A methionine set between two glycines marks a loop on our target, an N-alpha-acetyltransferase from an unclassified Candidatus Methanoperedenaceae organism. The binder is a nanobody, numbered sequentially along its chain rather than by an antibody scheme. Every structure and every verdict on binding here is a computed prediction, not a measurement.

Target sequence: MEIEKEAFSEHNPYLYMQFYESNADTFLVASYRGNILGFVVGLQLSDLGKIFSISVRKGYRGMGIGGMLLESLIRIFHEMGLSGVCLEVRESNYRARRFYERHGFIQIGLRQNYYNDGENALLMGRIL

Starting nanobody: QVQLQESGGGLVQAGDSLRLSCTTSGSSSSSVLQGWFRQAPGEEREFGASIIGSTNIKYADSVKGRFTISRDNAKNTVYLQMNSLKAEDTAVYYCAALIRRPNRKSNFEFYWGQGTQVTVSS

Computed backbone of the complex, before any changes:
Amino acid sequence: MEIEKEAFSEHNPYLYMQFYESNADTFLVASYRGNILGFVVGLQLSDLGKIFSISVRKGYRGMGIGGMLLESLIRIFHEMGLSGVCLEVRESNYRARRFYERHGFIQIGLRQNYYNDGENALLMGRIL
Amino acid sequence: QVQLQESGGGLVQAGDSLRLSCTTSGSSSSSVLQGWFRQAPGEEREFGASIIGSTNIKYADSVKGRFTISRDNAKNTVYLQMNSLKAEDTAVYYCAALIRRPNRKSNFEFYWGQGTQVTVSS
């Protein structure tokens, strides 16, 4: 349940079902024997793709699954003809910020008090 | 049916080298990610090395500089070259692969090999 716990700690589970129903082509999953090991959730906002969530099960981190899922989704956004990809990440989440930077994302803005606890979101983007 | 088969394990002396191989069979799709994990007796399975494509390579700190992962796509085989072996490298070594599965509930499916024993004596 590590992925399920991590995936739903910031978001309502019903929100993920809505994303799947609306964005199945940009919801990528890696599995082992029927169990989710990792996923990336994307959606289209006009001419931009958005990374909503990405998670890899503890024990399977560090081997590049997250990066493979992310780049696979970005390729899909590119094939859809989108102009770029964006995301929000907690300003304090330096591990996630470095992960996205390694994948060609740059800081493009800040949204104050974005998260429920009042933390700011760093806006990051990558041109396609 | 996808199967991963490791080979090349054995008993060696500290300081020696050994090369492990892992061949993937039963898949019409190539692996998007391949890797090696290891498990010493009484320990949790530990990440060792992985490769995506030909140039995206990761190593655990414990093996960096001593182990080299590589692949031969024509043979559907991934290799782990292990140099300067130490007693603490003694473990069962497992091959792993993530394979694209089009038209499935999931997009990628993960597989383990059955393991090959590496024993490094002092």

That methionine is the target's M63, and the binder's F37, F47, S50 and K58 gather around it. The binder's CDR3 runs along a neighbouring target strand, pairing with the backbone of V29 and S31, and also reaches the helix that carries I65, M68 and L69. All swaps are in the binder, and the starting design is our first lead.

## Mutant 1: position 110

With F to K at position 110, predicted binding comes out far weaker than for the current lead. In CDR3, F110 hydrogen-bonds through its backbone to the target's S31 and rests against Y32, L37, Y60, M63 and I65. The mutant has no reliable pose, probably because a charged amine suits this largely nonpolar pocket poorly.

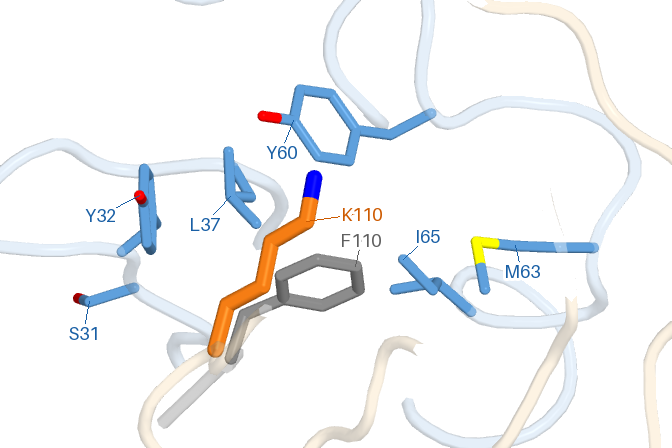
F to K at position 110 on the earlier pose, with the old side chain gray, the new one orange, and target residues including Y32, L37 and Y60 blue. Here and below, any dashes link polar atoms that lie close in one sampled model; the text counts only contacts that most of the models share.

## Mutant 2: positions 106 and 110

We assess S to Y at position 106 with F to Q at position 110, and the mutant is predicted to bind much less strongly than the current lead. S106, also in CDR3, only grazes the target's V29 and S31. No dependable pose emerges. Replacing the well-packed ring with a polar amide is the likelier cause, though the swaps are not separated.

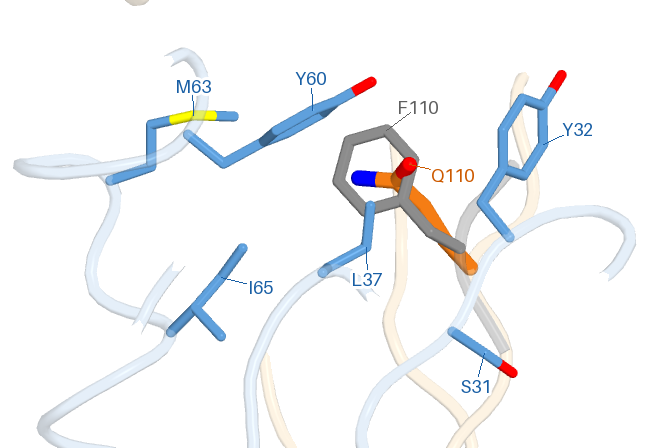
F to Q at position 110, beside the target's Y32, L37, Y60 and M63.

## Mutant 3: positions 98 and 108

Combining L to V at position 98 with F to L at position 108 should, by prediction, give far looser binding than the current lead. Both CDR3 side chains shrink. Position 98 loses the target's A30 and I65, keeping only M68. Position 108 keeps its backbone bonds and A30, but trades M68 and L69 for L28. The pose shifts, suggesting that the smaller pair underfills the space between strand and helix.

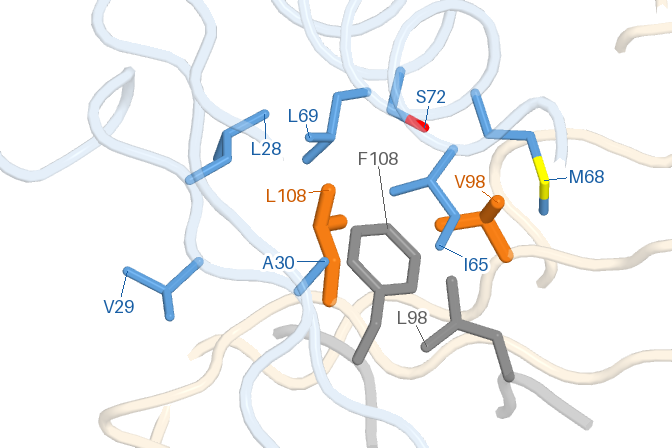
L to V at position 98 and F to L at position 108, near the target's A30, I65, M68 and L69.

## Mutant 4: position 31

For S to P at position 31, affinity is estimated to be higher than that of the current lead. Neither residue at this CDR1 position touches the target steadily, so contacts do not explain the gain. Proline may stiffen the loop. This mutant becomes the lead.

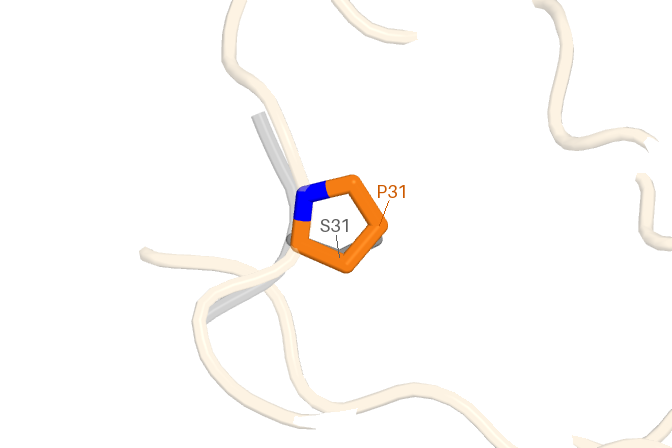
S to P at binder position 31, with no target residue close enough to draw.

## Mutant 5: position 108

With F to L at position 108 alone, computed binding comes out far weaker than for the current lead. F108 pairs with the target's strand while its ring packs against A30, M68 and L69. With leucine, the binder cannot be placed with confidence. Since both residues are hydrophobic, the ring's size and shape seem to matter.

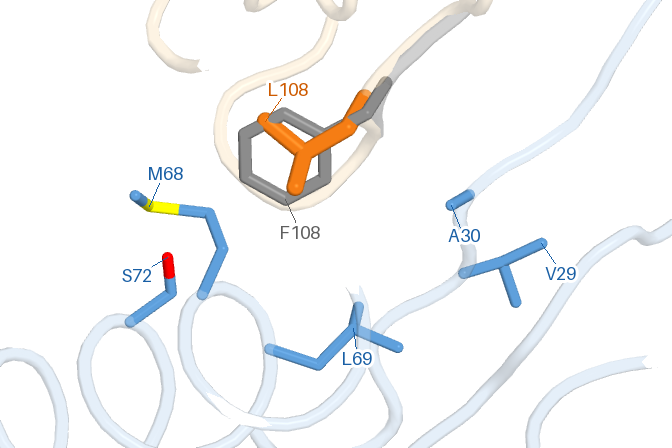
F to L at position 108, facing the target's A30, M68 and L69.

## Mutant 6: positions 106 and 110

Next we assess S to D at position 106 with F to Y at position 110, and modelled binding falls far below the current lead's. In the lead, S106 hydrogen-bonds to the target's S31, and F110 lies against Y32, L37, Y60 and M63. The new pose is uncertain. Either the added charge or a hydroxyl in the pocket could be responsible.

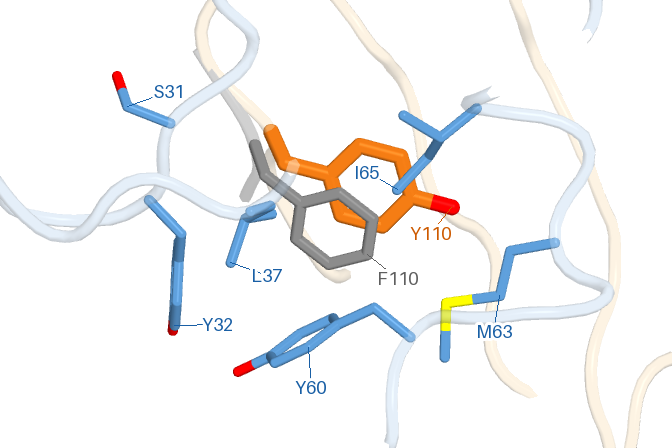
F to Y at position 110, among the target's Y32, L37, Y60 and M63.

## Mutant 7: positions 107 and 110

The mutant with N to F at position 107 and F to Y at position 110 is expected to bind much less tightly than the current lead. N107 touches the target's L28 and bonds to the V29 backbone through both its own backbone and its side chain. Phenylalanine cannot make the side-chain bond, and no trustworthy pose is found. Tyrosine at 110 is suspect again, but is never tested alone.

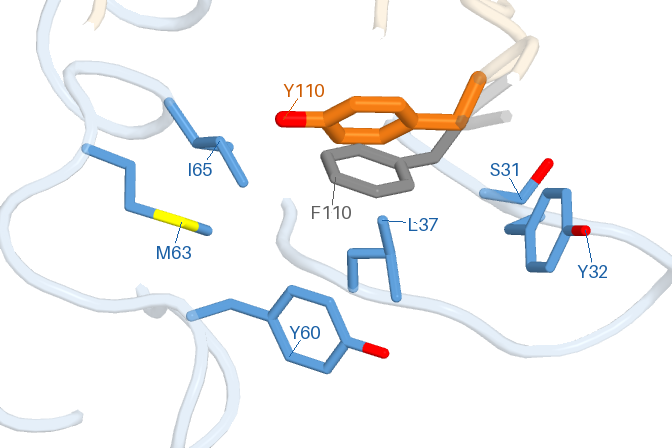
F to Y at position 110, with the target's S31, Y32, L37 and I65.

## Mutant 8: positions 106 and 110

For S to N at position 106 with F to N at position 110, estimated affinity is far lower than that of the current lead. The modelling settles on no clear pose. Asparagine could still offer a hydrogen bond at 106, but it is small and polar for the pocket F110 fills, which makes that swap the more plausible cause.

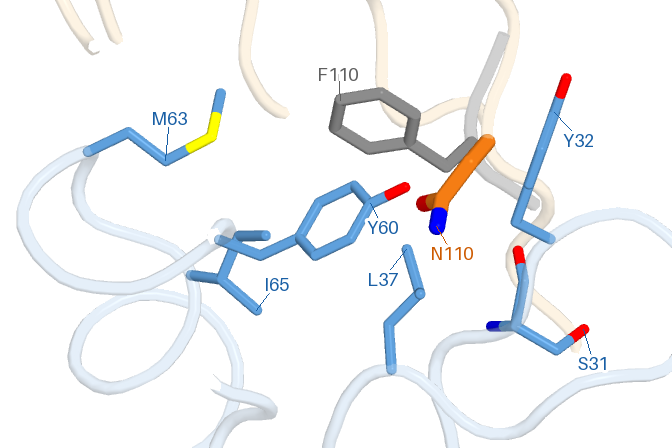
F to N at position 110 on the earlier pose, near the target's Y32, L37, Y60 and M63.

## Mutant 9: positions 58 and 106

With K to N at position 58 and S to R at position 106, predicted binding comes out stronger than for the current lead. In CDR2, K58 lay against the target's M63 and G64; N58 keeps M63 and hydrogen-bonds to its backbone. R106 gives up serine's bond to the target's S31, but packs against D25 and L28 and pairs with the V29 backbone. Either swap may help, and both pass into the new lead.

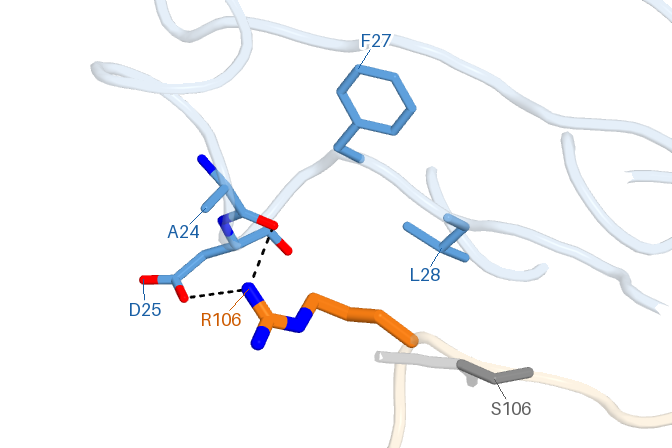
S to R at position 106, with the old binder laid onto the new pose, beside the target's D25 and L28.

## Mutant 10: positions 50, 52, 100 and 106

We assess S to K at position 50, I to Q at 52, R to V at 100 and R to I at 106, and together they are predicted to bind far less strongly than the current lead. Valine removes a positive charge near the target's R75, which looks helpful on paper. However, the other swaps disturb S50's bond to the M63 backbone, I52's contact with G64 and R106's packing on D25 and L28. Without a credible pose, we cannot single out a cause.

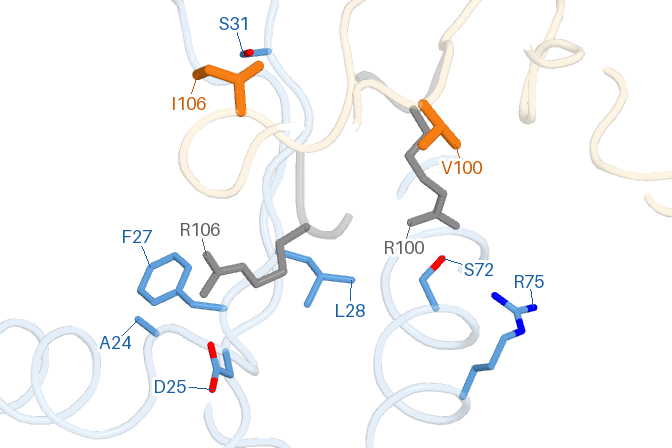
R to V at position 100 and R to I at position 106 on the earlier pose, near the target's D25, L28 and R75.

## Mutant 11: position 108

The mutant with F to N at position 108 should, in the model, bind far less tightly than the current lead. N108 keeps both backbone bonds to the target's strand and adds another bond to V29, but the packing on A30, M68 and L69 disappears. An extra hydrogen bond apparently cannot replace the ring.

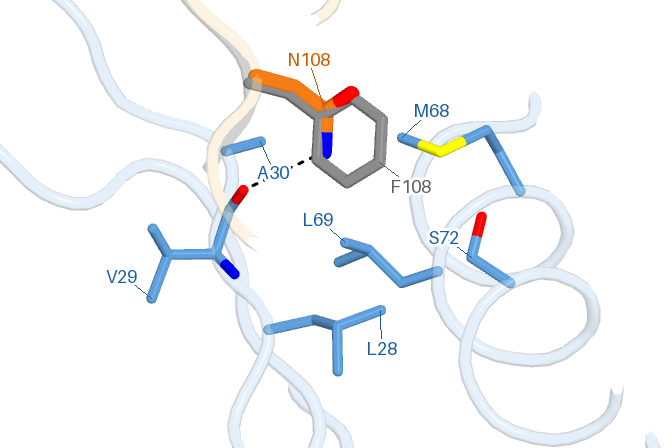
F to N at position 108, near the target's V29, A30, M68 and L69.

## Mutant 12: positions 57, 98, 104 and 110

For I to T at position 57, L to F at 98, R to N at 104 and F to L at 110, affinity is estimated to be higher than that of the current lead. Positions 57 and 104 make no lasting target contact before or after. F98 keeps the target's A30 and M68 and adds L37 and I65. L110 keeps its backbone bond and Y32 but releases L37, Y60 and M63.

The new ring may take over part of the old one's job, though no swap is isolated. The binder's L33 and I52 also gain helix contacts, while several contacts with M63 fade. All four swaps carry forward in the new lead.

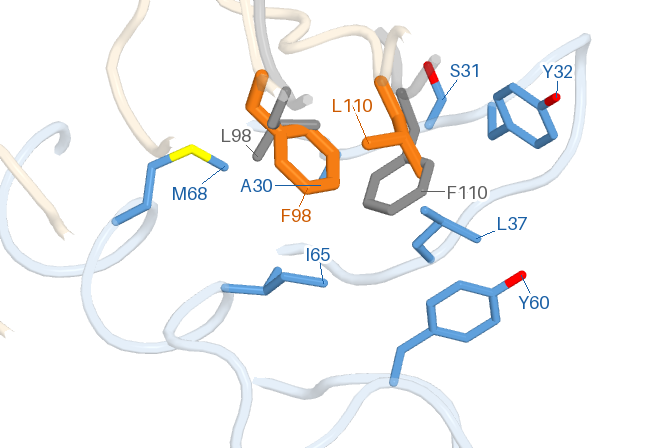
L to F at position 98 and F to L at position 110, around the target's A30, Y32, L37 and I65.

## Mutant 13: positions 98 and 109

With F to L at position 98 and E to Q at position 109, computed binding comes out far weaker than for the current lead. L98 loses the target's L37 and I65. E109 packed on Y32 and bonded to the target's S31 and R33 backbone, whereas Q109 only brushes S31 and R33. Leucine at both 98 and 110 may leave the pocket underfilled, but the lost glutamate bonds could matter as much.

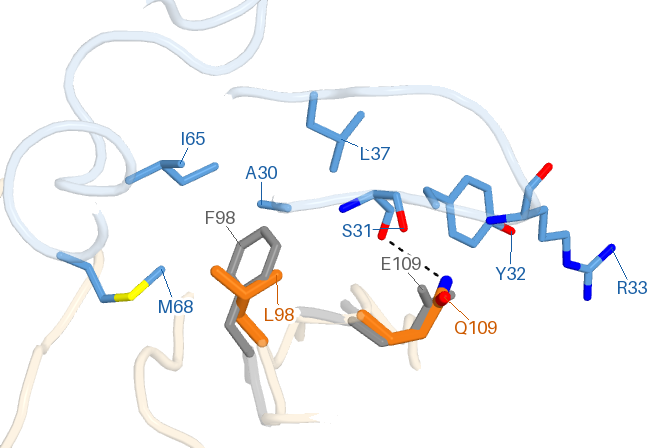
F to L at position 98 and E to Q at position 109, with the target's S31, R33, L37 and I65.

## Mutant 14: positions 33, 52, 106 and 108

We assess L to N at position 33, I to L at 52, R to H at 106 and F to L at 108, and predicted binding is much weaker than the current lead's. In CDR1, N33 loses the target's G64 and I65, while L52 trades G67 for E71. H106 replaces the salt bridge R106 now makes to D25 with a bond to that residue's backbone. L108 keeps M68 but loses L28, L69 and S72. That swap was costly alone, so it probably contributes here.

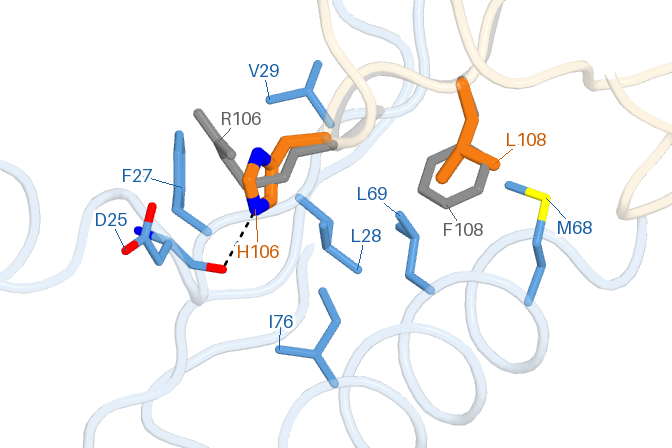
R to H at position 106 and F to L at position 108, near the target's D25, L28, M68 and L69.

## Mutant 15: position 106

The mutant with R to N at position 106 is expected to bind about as well as the current lead. N106 loses the salt bridge to the target's D25, but bonds to the backbone of A24 and D25 and keeps the L28 and V29 contacts. The charge therefore seems replaceable. The lead stays unchanged.

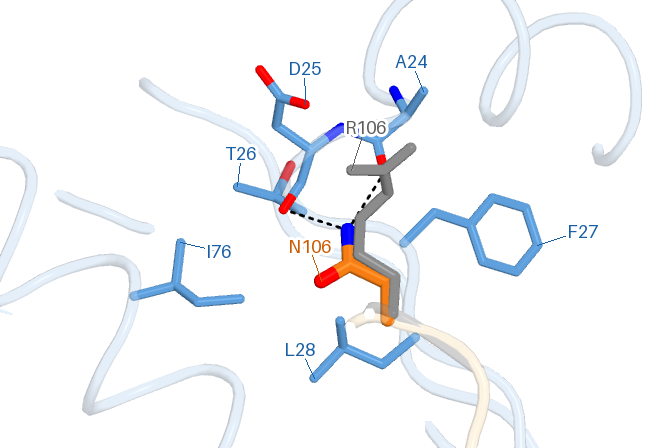
R to N at position 106, beside the target's A24, D25 and L28.

## What the target wants

The best design overall is mutant 12, predicted to bind far more strongly than the start, with a confidently modelled interface. It carries P31, T57, N58, F98, N104, R106 and L110.

Final nanobody: QVQLQESGGGLVQAGDSLRLSCTTSGSSSSPVLQGWFRQAPGEEREFGASIIGSTNTNYADSVKGRFTISRDNAKNTVYLQMNSLKAEDTAVYYCAAFIRRPNNKRNFELYWGQGTQVTVSS

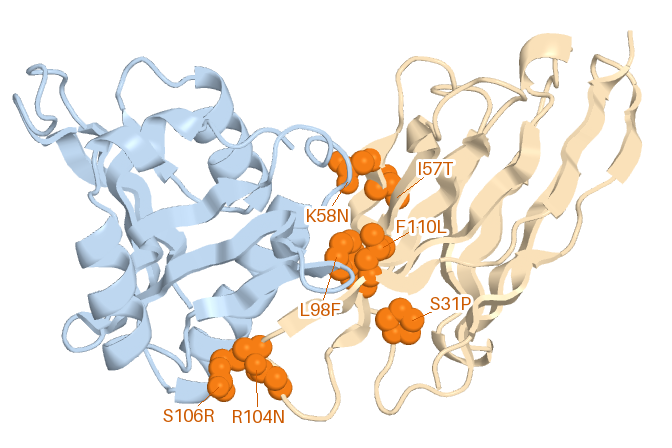
The final complex, with the target pale blue, the binder pale orange and side chains that differ from the start as orange spheres.

The predictions favor a CDR3 that pairs with the target's V29 and S31 backbone and fills the adjoining space with hydrophobic side chains. Binder position 108 has the clearest preference, for phenylalanine against M68 and L69. Position 110 favors a nonpolar residue: phenylalanine, or leucine in a design that also has F98 reaching L37 and I65.

At the edge, position 106 accepts arginine or asparagine next to the target's D25. The binder's E109, L33, S50 and I52 seem worth keeping, although they are only changed in combinations. The predictions also favor proline at binder position 31, for reasons the contacts do not reveal. They argue against shrinking F108, putting a charged or polar group at 110, and trading hydrophobic packing at 108 for a hydrogen bond.